Editing a Nanobody Against a DUF1828 Protein

The target is a DUF1828 domain-containing protein from Hyphomicrobiales.

Target sequence: MTTGVNIADRVRQAVENTARELVRTERIGESWYINLPLLYPDGSYVTVRVDPTPGGIRVSDDGFAYREAEDLEAPKGSFKRTASAIAEQMGVFVNNHAIFVDSSTDMLERAVHDVAEASWRVADRISQRLLSDDDEALSEALASRLLKVFGPNSVDPNKSTILGASTNEWTLSAVVRLPDRVAVFQAVSDHAASIYKASTAFRDLSELHDPPRLIAVVKDLSAFGPKLSLLVPSKVIQEQQSDSDFRRAAA

Starting nanobody, numbered sequentially along the chain: QVQLQESGGGLVQPGSSLRLSCAASGFTSSNYLMHWVRQAPGKGPEWVSSILVESGKTNYATSVKGRFSISRDNPSKTLYLQMNSLRPEDSAVYYCAAIELIPDGGGYEIKDYRGQGTQVTVSS

Co-folded model of the target and the binder:
Amino acid sequence: MTTGVNIADRVRQAVENTARELVRTERIGESWYINLPLLYPDGSYVTVRVDPTPGGIRVSDDGFAYREAEDLEAPKGSFKRTASAIAEQMGVFVNNHAIFVDSSTDMLERAVHDVAEASWRVADRISQRLLSDDDEALSEALASRLLKVFGPNSVDPNKSTILGASTNEWTLSAVVRLPDRVAVFQAVSDHAASIYKASTAFRDLSELHDPPRLIAVVKDLSAFGPKLSLLVPSKVIQEQQSDSDFRRAAA
Amino acid sequence: QVQLQESGGGLVQPGSSLRLSCAASGFTSSNYLMHWVRQAPGKGPEWVSSILVESGKTNYATSVKGRFSISRDNPSKTLYLQMNSLRPEDSAVYYCAAIELIPDGGGYEIKDYRGQGTQVTVSS
């Protein structure tokens, strides 16, 4: 309750509450798990595991970056190659798909930061690599179709860009300019990297003063799991739907 | 108004089987995707399996392929997850979830729902 409380006390309370919510811990047996305010490409929190050892502690990512690579369906060997390079760069170790550091307990904070950052970097680098491969083919097919549906005078050329509310420029599959609105079409595969790109762009675009129509185009809805919900606030349309459906989605 | 209610969890030994159920009601569209998500202690949510209600087409996470089977009884509108050859790493709270596809101007608006979860514990 803020009545009768000065601004300094409300700020202090907000800061303390925020700090408590940014980092969460859970104990399971002799192990502690720490959720950090860092996000893997799938939007899940970077998590480290802390175990006692005879010489102190082990801090590890418990294989979470490896699980991210599996979720992204990265090529065989991608995790090992990427994790080995980052581990050497950051002074952490990799074994049995886990990124880890052994240290004394008084170095716990540094060990947590190092393992969490290394784990995040591995997942991010793999995601960025895969994103580039998926977008080109899907975006070209979609852009070609939209030229037929809306005509060349209404469709921006390939590598269309649009500014979001954050002032970021987003490169999307197609921007369709109609007399009284703009519609953005993004080809989205069922790969996590493709979904995250579309989700992030669409959320930023939806915060514009006069937001465009946001349309995600997918091949097969049944291929998506719960990550499909990340495409809110967009409309979703399947590739096999009629040209009339595409025109109405833009309306 | 949409309600998803899970049941069938429990404590079992490794190698055992369990069958989870989810009673589903209250959808305004006939077009929706149902799925199972699990969350182990200290970990984020992990997708397990999906079924598209209209077609019956199924999909599975690599970690459960060959051991788990998703199905739906259309008359009762009950979703099932048959879990065989259970391992300690399958221990989690299992959530029934749905993505409703609502027709909206040539495409679909997406709404998502999740149940309260049922605990599955696999320990020796």

Every structure and outcome here is a computed prediction, and nothing has been measured in a laboratory.

What happens in the first trial, when L52F puts an aromatic ring in the binder's CDR2?

Prediction: The modelled interaction gets stronger. Phe52 rests against target Ser222, just as Leu52 does. With the partner unchanged, the gain may come from the broader surface of the ring. L52F is carried forward in the best design so far.

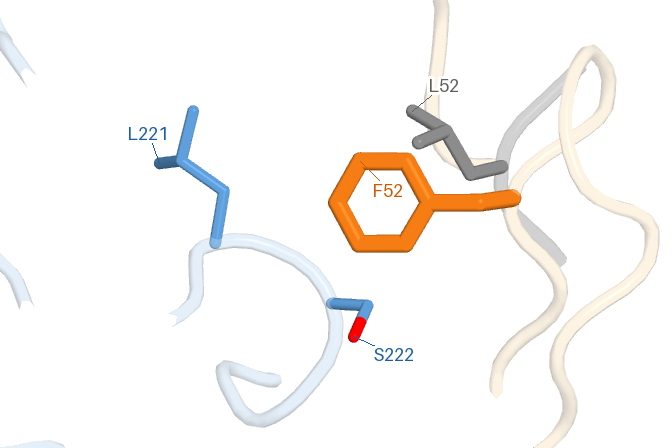
L52F beside target Leu221 and Ser222, with the old side chain gray, the new one orange and target residues blue. Only one of the repeated predictions is pictured each time, with dashes for its possible hydrogen bonds; some don't hold up in repeat predictions, and the text doesn't count them.

How does the binder fare with L33K, a positive charge in CDR1?

Prediction: Predicted binding is much weaker, and Leu33 stays. The leucine only grazes target Phe224 and Gly225, whereas Lys33 makes a hydrogen bond to the Phe224 backbone. That bond probably cannot repay the cost of stripping water from a charge beside this uncharged loop.

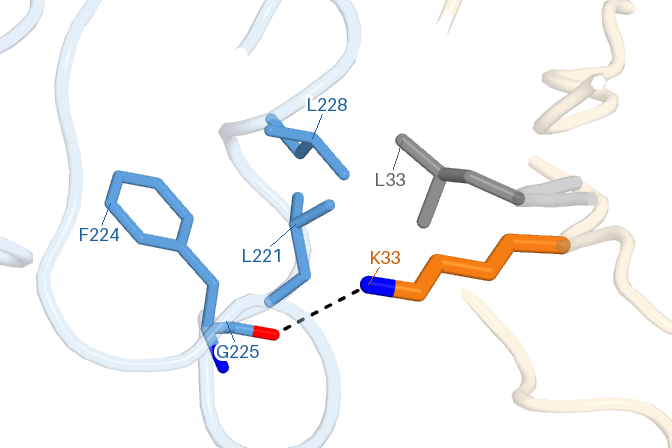
L33K with target Leu221, Phe224, Gly225 and Leu228.

What does Y108Q do, trading a CDR3 ring for a flexible amide?

Prediction: Predicted binding is about the same, and the edit is not kept. Gln108 gives up the tyrosine's contact with target Leu221 but retains the backbone-to-backbone hydrogen bond with Val236, in a target strand. That bond needs no particular side chain, which may explain the tolerance.

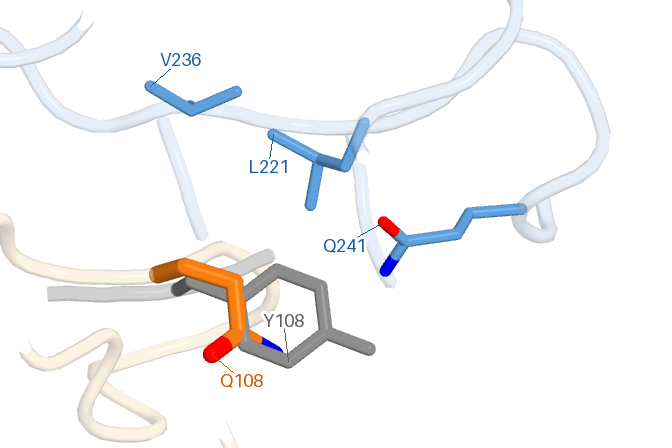
Y108Q near target Leu221, Val236 and Gln241.

What if one trial combines N59F in CDR2 with I99T in CDR3?

Prediction: The pair underperforms the best design so far in silico, and both edits are dropped. Phe59 reaches target Gly225 and Pro226, where Asn59 has no lasting contact. However, Ile99 lies against target Pro226, Leu228 and Ser229, and the smaller, more polar Thr99 holds only Ser229. Lost hydrophobic contact is a plausible cause, though neither edit is tested alone.

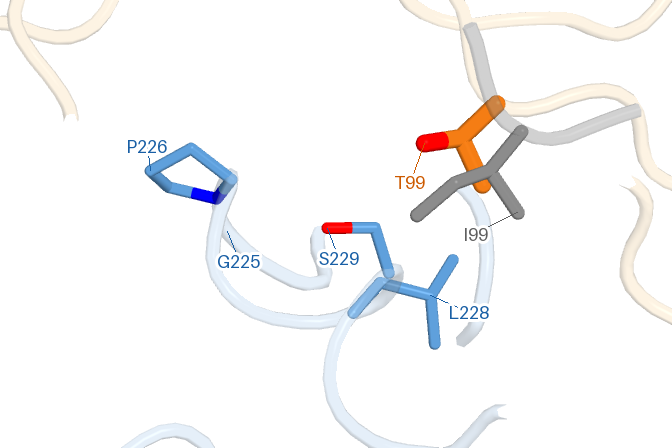
I99T among target Gly225, Pro226, Leu228 and Ser229.

Does it matter if G105S gives a CDR3 glycine a small side chain?

Prediction: The modelled interaction is essentially unchanged. Gly105 brushes target Lys235 and Arg248, while Ser105 forms a hydrogen bond to Lys235 through its own backbone. The added bond brings no evident advantage, and Gly105 remains.

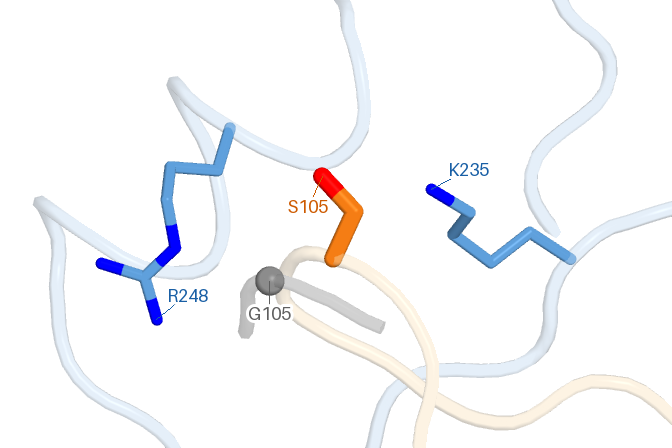
G105S beside target Lys235 and Arg248.

What follows when F52Y adds a hydroxyl to the CDR2 ring?

Prediction: The two designs are about level in silico. Tyr52 exchanges the phenylalanine's contact with target Ser222 for a hydrogen bond to the backbone of target Phe224. Either ring seems to suit this site, and Phe52 is retained.

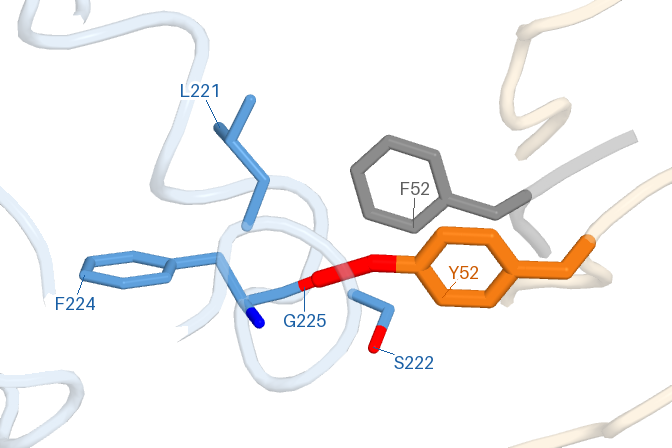
F52Y with target Leu221, Ser222, Phe224 and Gly225.

What should we expect from N31L, which makes a polar CDR1 residue hydrophobic?

Prediction: This design is expected to be a much stronger binder. Neither Asn31 nor Leu31 holds a stable contact with the target, but the neighboring binder residue Tyr32 gains hydrogen bonds to the backbones of target Leu221 and Phe224 and settles against Phe224. The effect appears indirect, perhaps through a change in how CDR1 sits. N31L joins L52F in the best design so far.

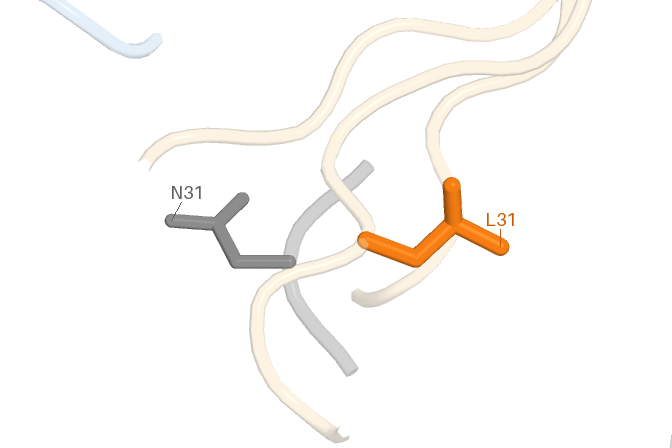
N31L, with the old binder laid onto the new pose and no target residue close enough to draw.

How does L101Y, a bulkier side chain in CDR3, compare?

Prediction: It is a poorer predicted binder, so Leu101 stays. Both side chains meet target Leu221 and Leu228, but with Tyr101 present, binder Tyr32 loses its hydrogen bonds and its contact with target Phe224. Binder Phe52 regains contact with target Ser222, apparently without making up the loss. The larger ring may disturb the fit of CDR1 on the same patch.

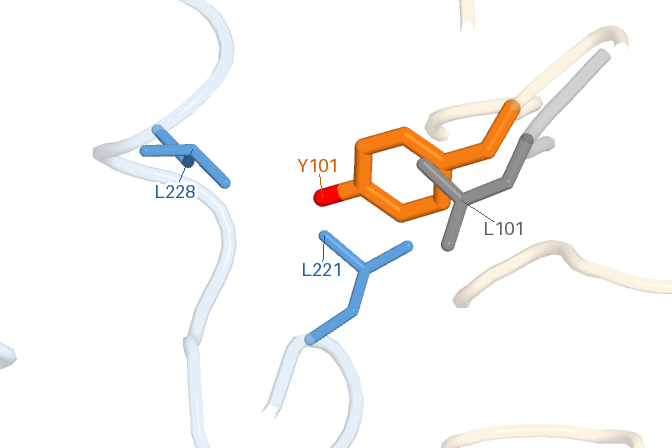
L101Y against target Leu221 and Leu228.

What comes of G106N, which adds an amide to the glycine run in CDR3?

Prediction: Predicted binding hardly moves, and the edit is left behind. Asn106 keeps the glycine's backbone hydrogen bond to target Gln241. It also bonds to target Lys235 and the Asp245 backbone, and lies against Asp245 and Arg248. The contacts do not explain why these additions yield no gain.

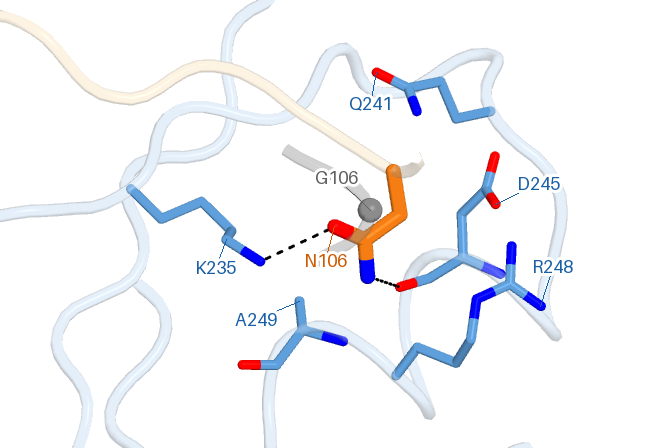
G106N among target Lys235, Gln241, Asp245, Arg248 and Ala249.

Suppose L33I in CDR1 comes together with G105L in CDR3. What then?

Prediction: The modelled interaction gets far weaker, and neither edit is kept. In the best design so far, Leu33 sits against target Gly225 and Pro226, while Ile33 only skims Phe224, Gly225 and Leu228. Leu105 gains a backbone hydrogen bond to target Lys235, and binder Phe52 meets Ser222, but binder Tyr32 loses its hold on Leu221 and Phe224. Since position 105 tolerates serine, suspicion falls on isoleucine, which branches closer to the backbone than leucine. This trial cannot separate the two edits, however.

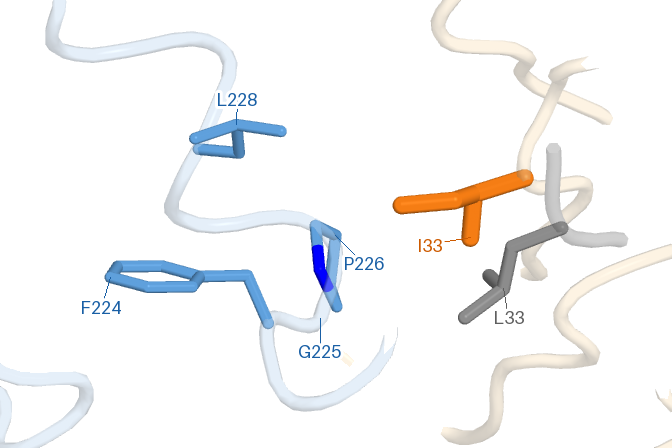
L33I near target Phe224, Gly225, Pro226 and Leu228.

What is the effect of Y32L, which leaves this CDR1 position hydrophobic but removes the ring and hydroxyl?

Prediction: Predicted binding is weaker, and Tyr32 stays. The tyrosine hydrogen-bonds to the backbones of target Leu221 and Phe224 and presses against Phe224 and Leu228. Leu32 makes only glancing contact with these residues and Ser222, and its side chain has no means of forming those bonds.

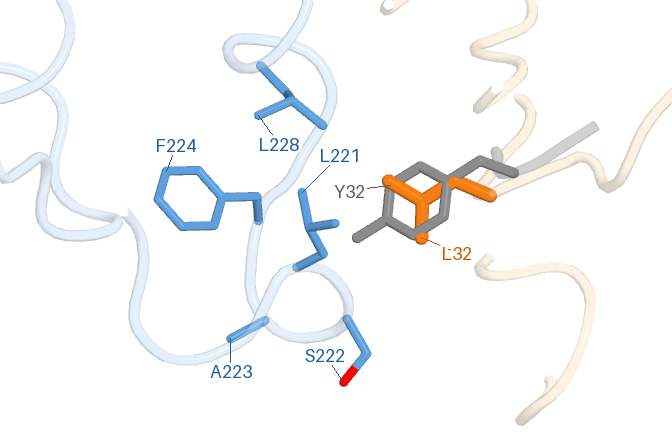
Y32L with target Leu221, Ser222, Ala223, Phe224 and Leu228.

And what about Y32D, a short, acidic side chain in the same place?

Prediction: It underperforms by a wide margin in silico and is discarded. Of the tyrosine's contacts, Asp32 retains just a faint touch on target Leu228. Aspartate is probably too short to reach the same backbone groups, and its charge is a poor match for the hydrophobic surroundings.

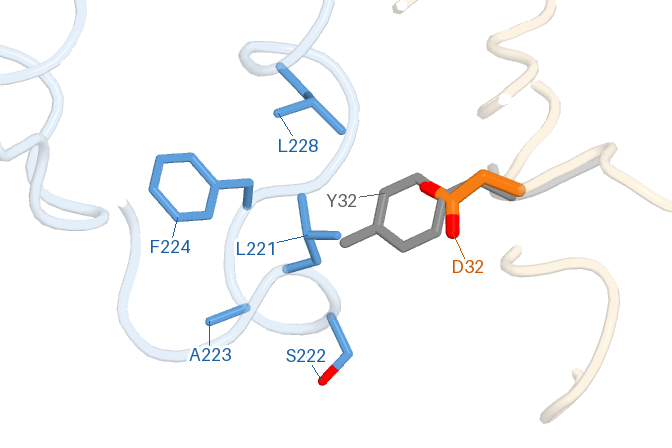
Y32D beside target Leu221 through Phe224 and Leu228.

Does anything change when E109L replaces a CDR3 charge with a hydrophobic group?

Prediction: The design is a comparable predicted binder, and Glu109 is retained. The glutamate has no persistent partner on the target, and Leu109 merely brushes target Ser234 and Lys235. Binder Ile110 gains a backbone-to-backbone hydrogen bond with Ser234, without evident benefit. The side chain at 109 seems peripheral.

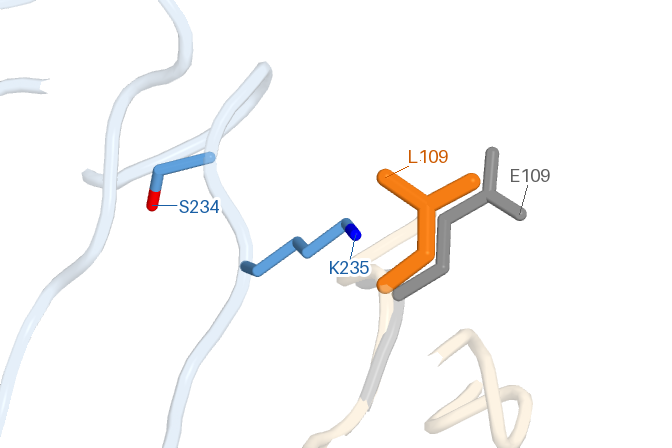
E109L near target Ser234 and Lys235.

How does the design respond when G105P stiffens the CDR3 backbone?

Prediction: The modelled interaction stays about the same, and the edit is not adopted. Where glycine makes only light contact, Pro105 leans on target Arg248 and accepts a backbone hydrogen bond from Lys235. Binder Gly42 gains a bond to target Glu26, while binder Gly106 loses its bond to Gln241. Binder Tyr32 loses its close packing with Phe224 but keeps its hydrogen bonds. These gains and losses may cancel.

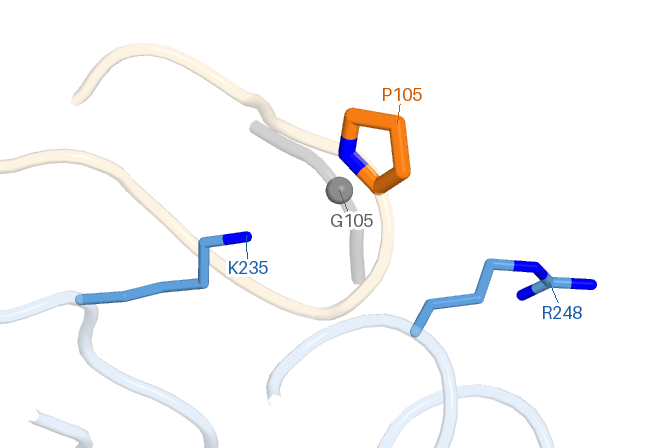
G105P beside target Lys235 and Arg248.

What happens when Y32A leaves only a methyl group in place of the CDR1 tyrosine side chain?

Prediction: This is expected to be a much weaker binder, and Tyr32 again stays. Ala32 sustains none of the tyrosine's contacts with target Leu221, Phe224 and Leu228. Elsewhere, binder Phe52 meets target Ser222, and framework Lys43 comes near the like charge of target Arg67. Leucine is the least costly of the three replacements, suggesting that hydrophobic bulk does part of the tyrosine's work.

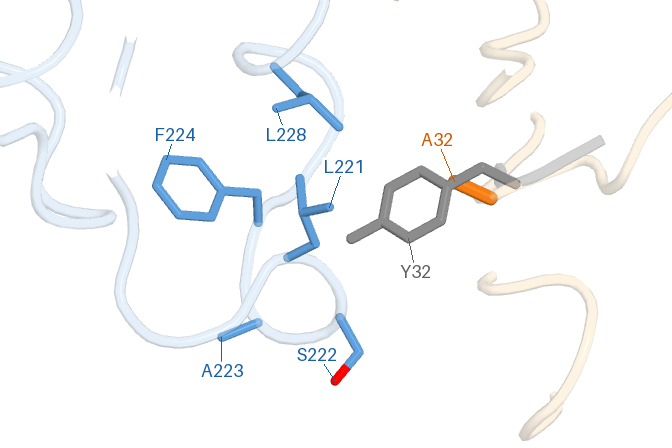
Y32A with target Leu221 through Phe224 and Leu228.

What do two CDR3 edits, G107V and D112N, do together?

Prediction: They outperform the best design so far in silico, and both are carried forward. Gly107 only grazes target Val236, Ile237 and Gln241, whereas Val107 nestles against Lys235 and Ile237 in the strand and Asp245 and Ala249 in a helix. Asn112 keeps the aspartate's contact with target Ser229 and adds a hydrogen bond to its backbone. Binder Gly106 also switches its backbone bond from Gln241 to Asp245. Valine filling space and the amide supplying a hydrogen bond donor could each help, but their shares are unknown.

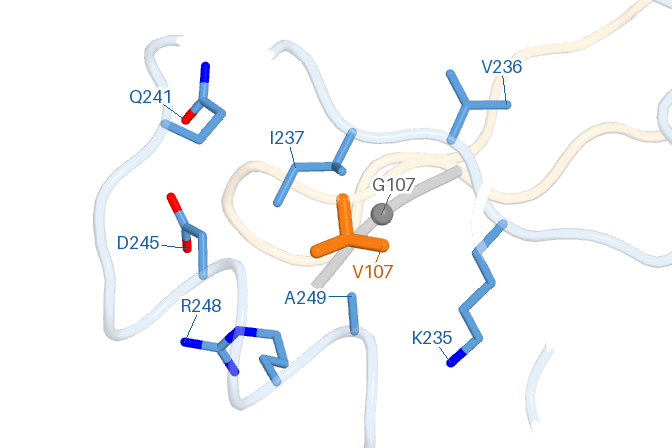
G107V among target Lys235, Val236, Ile237, Gln241, Asp245, Arg248 and Ala249.

Where does N112Y lead, with a large ring replacing that CDR3 amide?

Prediction: Predicted binding is about equal, and Asn112 stays. Tyr112 still lies against target Ser229 but lacks the hydrogen bond to its backbone. Either that bond contributes little or the ring compensates for it.

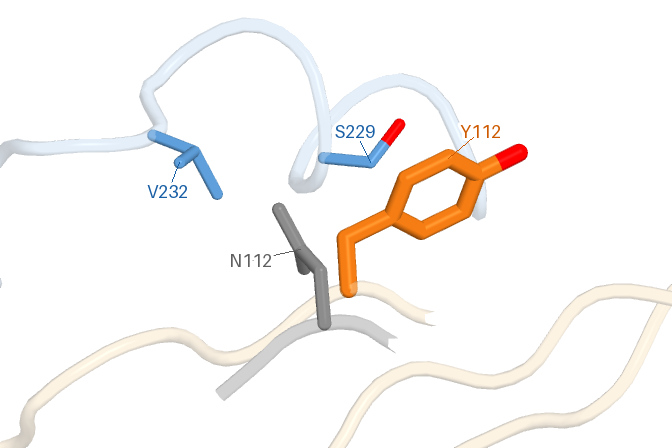
N112Y near target Ser229 and Val232.

The best design overall carries N31L, L52F, G107V and D112N. It is a far better predicted binder than the starting nanobody, and its interface is modelled with confidence.

Final sequence: QVQLQESGGGLVQPGSSLRLSCAASGFTSSLYLMHWVRQAPGKGPEWVSSIFVESGKTNYATSVKGRFSISRDNPSKTLYLQMNSLRPEDSAVYYCAAIELIPDGGVYEIKNYRGQGTQVTVSS

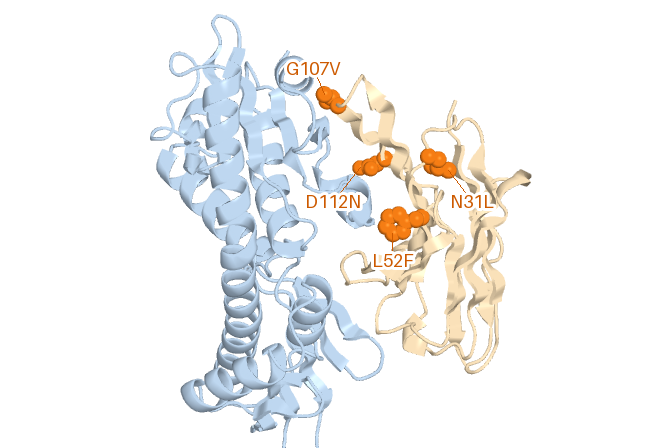
The whole final complex, with the target pale blue, the binder pale orange and the side chains changed by N31L, L52F, G107V and D112N as orange spheres.

So what does this target want from a binder? The predictions favor mostly hydrophobic cover over the target stretch from Leu221 to Ser229, along with hydrogen bonds to its backbone. Binder Tyr32 supplies both, apparently helped by leucine at 31. Around it, the favored choices are leucine at 33 and 101, an aromatic ring at 52 and probably isoleucine at 99. In the final model, Phe52 lies against target Phe224, while binder His35, Trp47 and Ser50 gather around target Pro226.

Along CDR3, the favored design pairs the backbone of Tyr108 with target Val236, sets Ile110 against Leu228, Leu231, Val232 and Val236, and forms a salt bridge from Asp104 to target Arg248. Valine at 107 is favored in combination with an uncharged asparagine or tyrosine at 112. Binder positions 105, 106, 108 and 109 tolerate the single edits tried, but gain nothing from them.

The predictions argue against replacing Tyr32, putting lysine at 33 or enlarging 101 to tyrosine, and, less certainly, against isoleucine at 33 or threonine at 99. An extra hydrogen bond does not reliably strengthen predicted binding, so each edit is best judged also by what it does to its neighbors, above all Tyr32.